Designing a minibinder against RecO

The target was the DNA repair protein RecO from Bacillota.

Target sequence: MSQEIKVTGMVLQAGNIGEYDKRIVLLTKERGRISAFARGAKKATSQYAAACQPFTFGEFSLYEGKNSFNLMWAGVENYFDTLKKDLDLIYYASYFCELASYLTRENNDELEILKLLYQTLRALEKKTIDIELVRCIYEIKILALYGIGIEASRCVKCGSREDLIWFDARESGVVCNKCEHGKVKVSPATLYTLQYILYSSIEKLYTFKVSADVLWELKKIIREYMRYHVNHEFKSLLFL

Starting binder sequence: MISEEDEKLYNKLIRALGKLAKKIAKQKKKVKKDGSKKAIKKFKKLIEMFSLLMQIFEFFLELVKYKLYQKKR

Co-folded model of the target and the binder:
């Protein structure tokens, strides 16, 4: 029996195979992160020529073979062409896709991470929000969706909801003034922003701006957090 | 070629690749003179950056070729 399936998703990565072919990595609604072989995708005459590039979002028909998927057809909804006109945006989008690829799994429900990634690339194209804030929001939220989110509503040491003024990256959350010994101070505005990111729906994430001081605190928080809990050298970060 | 925007991106990519190639050449000389773990690590990072930027350039060229093919139709 043939195993033709239809998935909705985004190309996270594309690699060359021989002279004419590509292997793509898709983050999909239906099957999580999967790989597919795209015969002839490098040929200019191929309908796949533009579809098998990073960031492409749409519908993909795949044949499930013994050991891999084979791309049969692609119906592109969004190429993210505006994003692709700006090299700095390409660098950030590449990093966001690399992080998503690292955190997602095959045959897992990754719909929320796919939604987040799509909205994040849309936010990059709009250019209404500081690109470093977009990065912080994405990093904080994707880790929460993955299951290792920052605890921002109560002290990780004692459970208090009062006077949360420290962040402890190793303990994965905020700390009250009575428990102390967090290494990173958290202002009230930063705490509110952190809570907003963690607890708001994906559709509302890219709707606000922050002061330079809040952005600096957010960057410090998420940088320290990822150092302890992700501990991976992302290649795309070399450009950032 | 196709558009003014595509030409601008092409030029930015060529300049970025050129700058990186110069940094790689400079760092290669340092590795030959110094040979330290730090110098070698920096050299490897520059090579990786060049590889990634070349992939971005290849995707750009593929898209340009596709656009030109579509115009012929």

None of these binders was made or assayed, so all structures and binding effects are computed predictions.

1. The double swap L52V and Y66A seemed, by prediction, to bind far less strongly than the starting design. Both sites lay in the binder's second helix, where Leu52 had rested against target Lys235 and Phe239, and Tyr66 against target Ala49 and Ala50. The mutant could not be placed reliably on the target. Shrinking both side chains probably removed nonpolar contact, but their effects could not be separated.

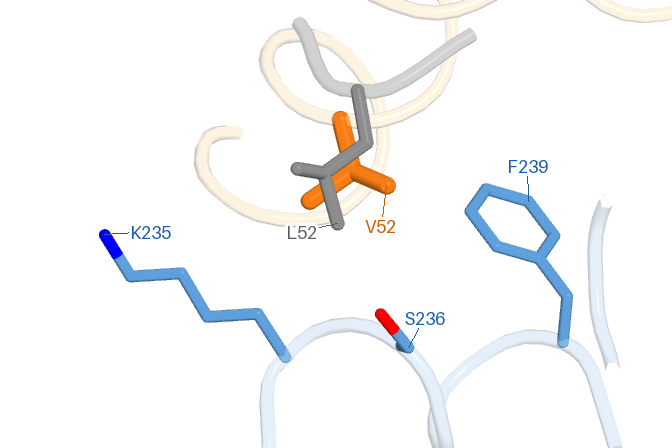
The L52V swap beside target Lys235, Ser236 and Phe239, with the old side chain gray, the new one orange and target residues blue. Only one of the repeated predictions is pictured each time, with dashes for its possible hydrogen bonds; some don't hold up in repeat predictions, and the text doesn't count them.

2. E5Y with L63Q likely disfavored complex formation relative to the working design, still the starting sequence. In the first helix, binder Glu5 had formed a salt bridge with target Lys85; tyrosine kept the contact without the charge pairing. Binder Leu63 had only grazed target Ala50 and Gln53, and glutamine similarly grazed Gln53, Asp81 and Lys84. Binder Lys45 also lost contact with target Leu238. The missing salt bridge was a plausible cause, though either swap could have contributed.

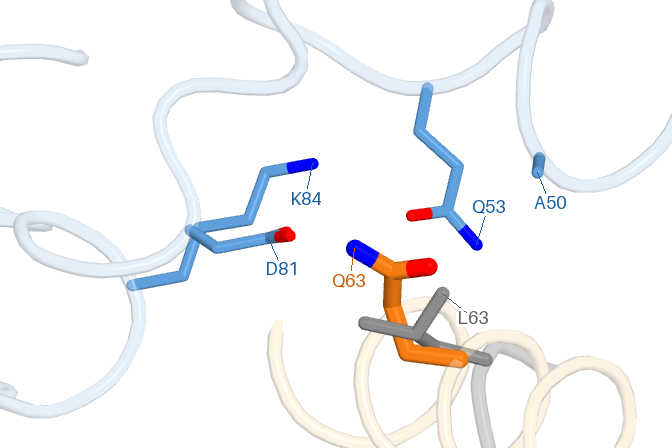
The L63Q swap with target Ala50, Gln53, Asp81 and Lys84.

3. The mutant carrying L13A and F59L was predicted to be a far worse binder than the working design. Binder Leu13 had touched target Leu87, while binder Phe59 had lain against target Ala14, Gln53 and Pro54, with a backbone hydrogen bond to Gln53. No dependable bound arrangement emerged. Reduced hydrophobic bulk at either site, or both, may have been responsible.

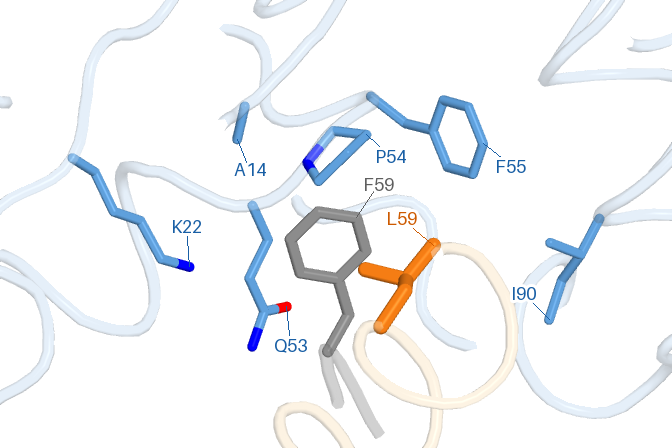
The F59L swap with target Ala14, Lys22, Gln53, Pro54, Phe55 and Ile90.

4. The E5K mutant appeared in the prediction to bind far less strongly than the working design. The salt bridge to target Lys85 disappeared, and the new lysine hardly reached that residue. Binder Lys45 lost contact with target Leu238, and binder Phe59 no longer nestled against target Gln53. Reversing the charge presumably turned attraction into repulsion, suggesting that this site preferred an acid.

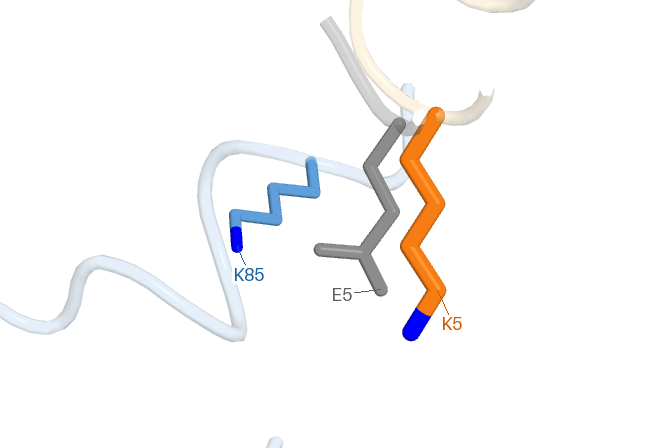
The E5K swap with target Lys85.

5. L53Q together with I56V likely disfavored complex formation by a wide margin. Binder Leu53 had sat against target Tyr91 and Phe239; glutamine kept those contacts and added a hydrogen bond to Tyr91. Binder Ile56 had reached target Ile90 and Tyr91, but the shorter valine reached only Ile90. Burying a polar amide costs hydration that a hydrogen bond may not repay. That cost, the lost contact, or both could explain the result.

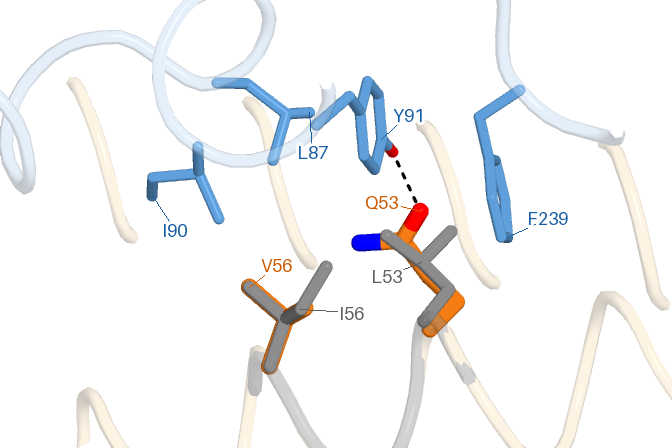
The L53Q and I56V swaps with target Leu87, Ile90, Tyr91 and Phe239.

6. The Y69P mutant was computed to be a much poorer binder than the working design. Binder Tyr69, late in the second helix, had touched target Thr45; with proline, the binding geometry was uncertain. Proline lacks the backbone amide hydrogen used in helical hydrogen bonding, so it may have distorted this end of the helix.

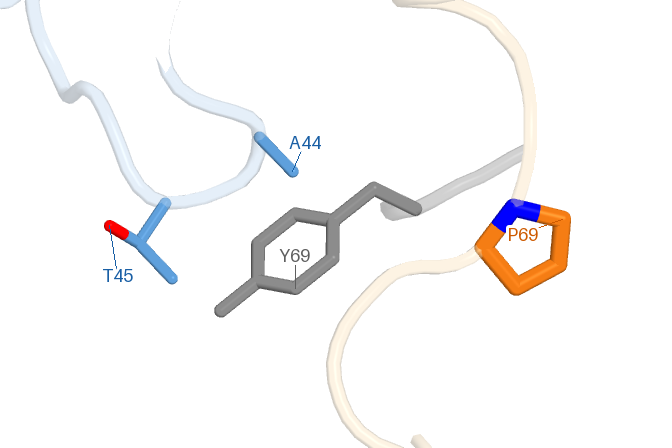
The Y69P swap with target Ala44 and Thr45.

7. With K45Y and L53M, the modelled binding seemed far weaker than that of the working design. Binder Lys45 had leaned on target Leu238, and binder Leu53 on target Tyr91 and Phe239. The mutant had no trustworthy placement, leaving no new contacts to interpret. Methionine preserved hydrophobicity but changed shape, while tyrosine replaced a flexible charged chain with a ring; neither could be singled out.

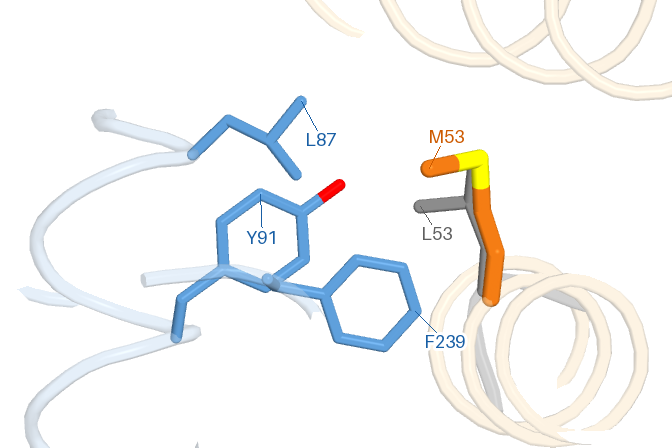
The L53M swap with target Leu87, Tyr91 and Phe239.

8. Y66S likely disfavored complex formation strongly. Binder Tyr66 had covered target Ala49 and Ala50, and with serine the complex could not be modelled with confidence. Alanines offer a shallow nonpolar surface that a broad ring can cover and a small polar side chain probably cannot. This also suggested that Y66A could have sufficed to impair the first mutant.

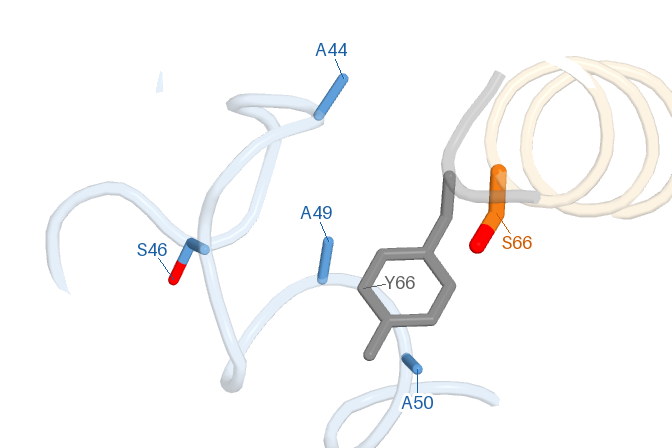
The Y66S swap with target Ala44, Ser46, Ala49 and Ala50.

9. The L9M mutant was predicted to be a better binder than the working design. In the first helix, binder Leu9 had contacted target Lys85, whereas methionine lay against target Leu87. Its longer, flexible chain may have found a more suitable hydrophobic partner there. L9M was carried forward into the working design.

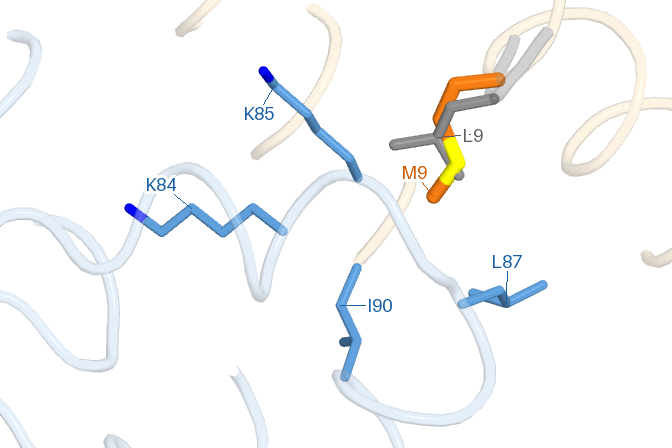
The L9M swap with target Lys84, Lys85, Leu87 and Ile90.

10. The Y69Q mutant seemed in the model to bind about as strongly as the working design. Binder Tyr69 had by now been resting on target Ala44 and Thr45, while glutamine only brushed Ala44. These contacts apparently mattered little, which supported a backbone explanation for the earlier proline result. Tyr69 was retained.

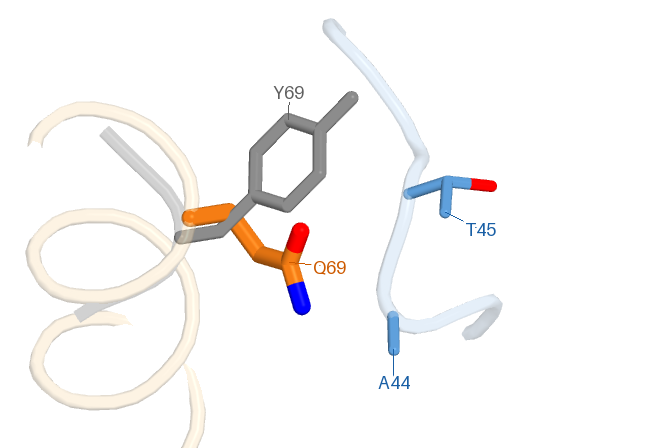
The Y69Q swap with target Ala44 and Thr45.

11. Y66M likely made complex formation far less favorable. Methionine still contacted target Ala49 and Ala50, as tyrosine had, and binder Met9 even gained contacts with target Lys85 and Asp86. However, binder Phe59 lost its backbone hydrogen bond to target Gln53. Together with the serine result, this suggested that position 66 needed something of tyrosine's size and shape, beyond simply reaching the alanines.

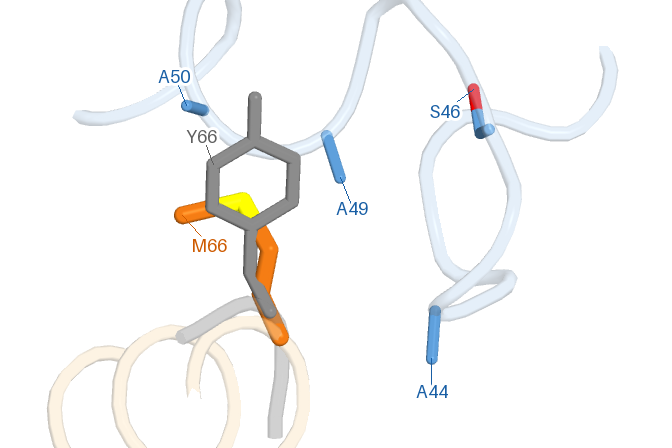
The Y66M swap with target Ala44, Ser46, Ala49 and Ala50.

12. The M49F mutant was expected to be a far worse binder than the working design. Binder Met49, in the second helix, had fitted against target Leu238 and Phe239, and the mutant yielded no reliable complex. Both side chains are hydrophobic, so the likely difficulty was shape: a rigid ring may not have fitted where methionine could bend.

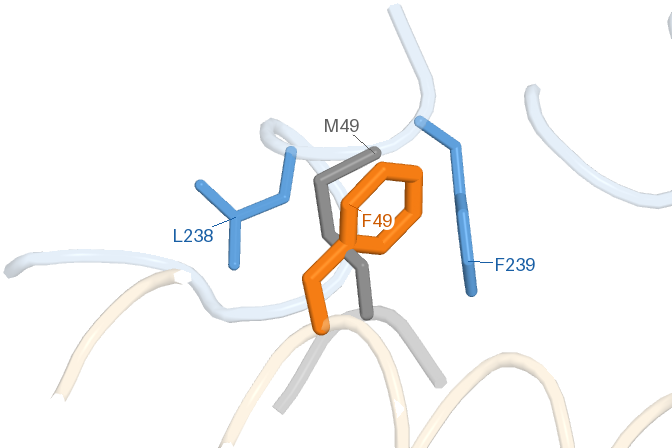
The M49F swap with target Leu238 and Phe239.

13. Predicted binding of the Y69S mutant seemed about as strong as that of the working design. Serine only skimmed target Ala44 and Thr45, where tyrosine had made fuller contact, and binder Glu62 gained a hydrogen bond to target Gln53. Even a small polar residue appeared acceptable here, unlike at position 66. The swap was not adopted.

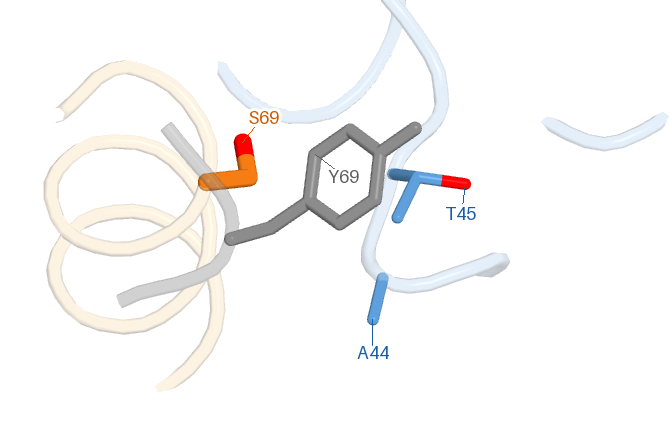
The Y69S swap with target Ala44 and Thr45.

14. E48T likely favored complex formation. Binder Glu48, in the second helix, had touched target Lys235 and Leu238 and formed a salt bridge with Lys235. Threonine kept the contacts but gave up the bridge, so the contacts alone did not explain the gain. Perhaps a compact, uncharged side chain was easier to bury beside Leu238. E48T joined L9M in the working design.

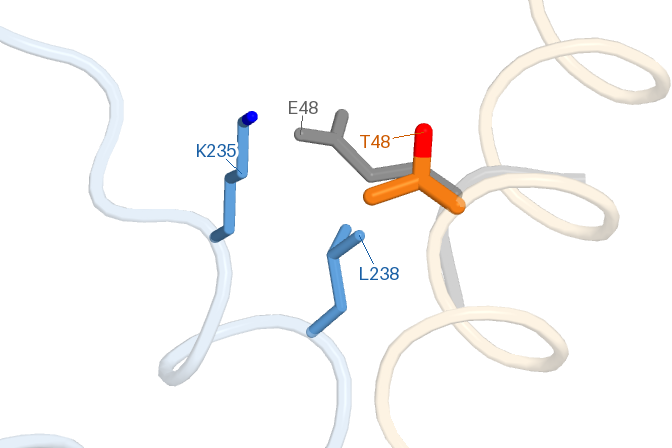
The E48T swap with target Lys235 and Leu238.

15. The Y69F mutant was predicted to be about as good a binder as the working design. Binder Tyr69 had contacted target Thr45, and phenylalanine met both Ala44 and Thr45. Neither the hydroxyl nor the added contact appeared to matter much, consistent with a tolerant site. Tyr69 stayed.

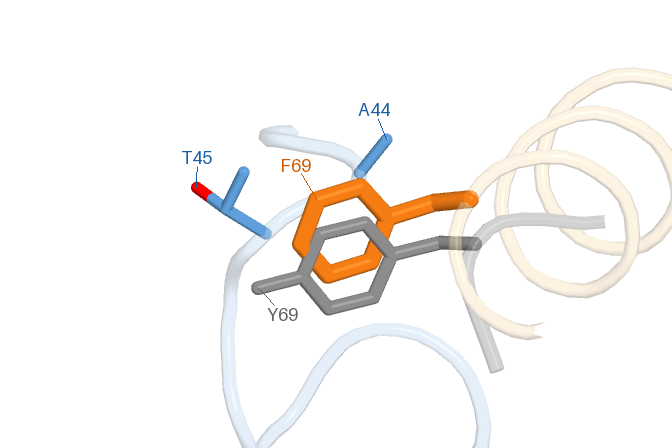
The Y69F swap with target Ala44 and Thr45.

16. The mutant combining L13I and L63W seemed, by prediction, to bind more strongly than the working design. Binder Ile13 kept leucine's contact with target Leu87. Binder Leu63 had scarcely reached target Ala50, Gln53 and Asp81, whereas tryptophan settled against Gln53, Tyr79, Asp81 and Lys84. Elsewhere, binder Met9 gained contact with target Asp86, binder Glu58 formed a salt bridge with target Lys42, and binder Phe59 exchanged target Ala14 for Ile90. The large indole may have filled underused space, but neither swap was tried alone. Both were kept.

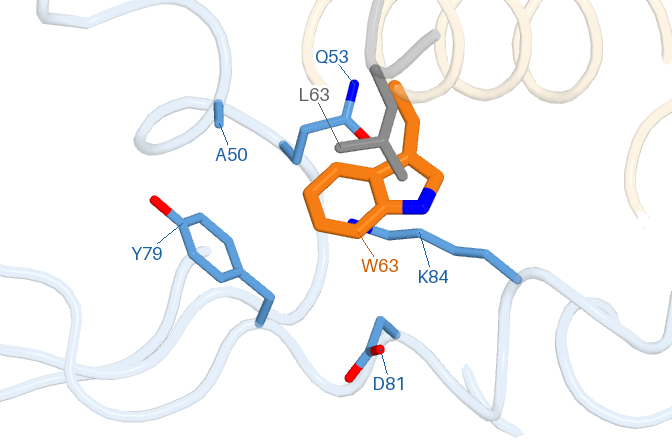
The L63W swap with target Ala50, Gln53, Tyr79, Asp81 and Lys84.

The best design carried L9M, L13I, E48T and L63W. Its predicted binding was far better than that of the start, and its interface was modelled with confidence.

Final binder sequence: MISEEDEKMYNKIIRALGKLAKKIAKQKKKVKKDGSKKAIKKFKKLITMFSLLMQIFEFFLEWVKYKLYQKKR

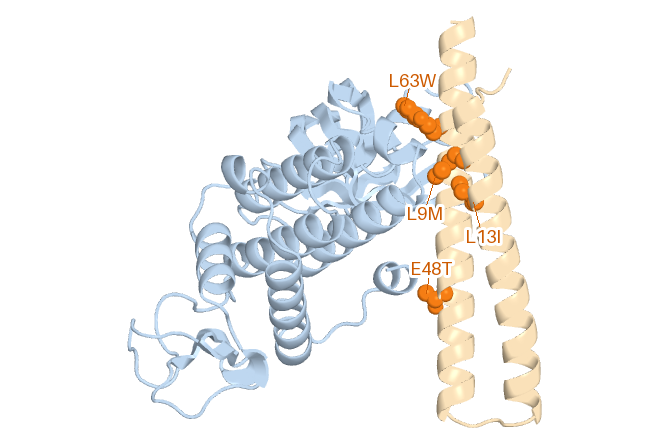
The whole final complex, with the target pale blue, the binder pale orange and side chains that differ from the start as orange spheres.

Overall, the predictions favored a closely fitted hydrophobic face on the binder's second helix, with Met49, Leu52, Leu53 and Ile56 covering target Ile90, Tyr91, Leu238 and Phe239, and a compact Thr48 alongside. Further along, they favored aromatic residues: Phe59 by target Gln53, Pro54 and Ile90, Trp63 by target Tyr79 and its neighbors, and Tyr66 over target Ala50. On the first helix, they favored an acid at position 5 facing target Lys85, and hydrophobic Met9 and Ile13 against target Leu87. Evidence for positions 13, 52, 53, 56, 59 and 63 came only from paired swaps. Binder Lys41, Glu58 and Glu62 formed salt bridges with target Glu233, Lys42 and Lys22, respectively, but were never varied.

The predictions argued against a positive charge at binder position 5, phenylalanine at 49, small or flexible replacements at 66 and, less certainly, smaller or more polar residues on the hydrophobic face. Position 69 accepted polar and aromatic side chains alike, but proline was best avoided.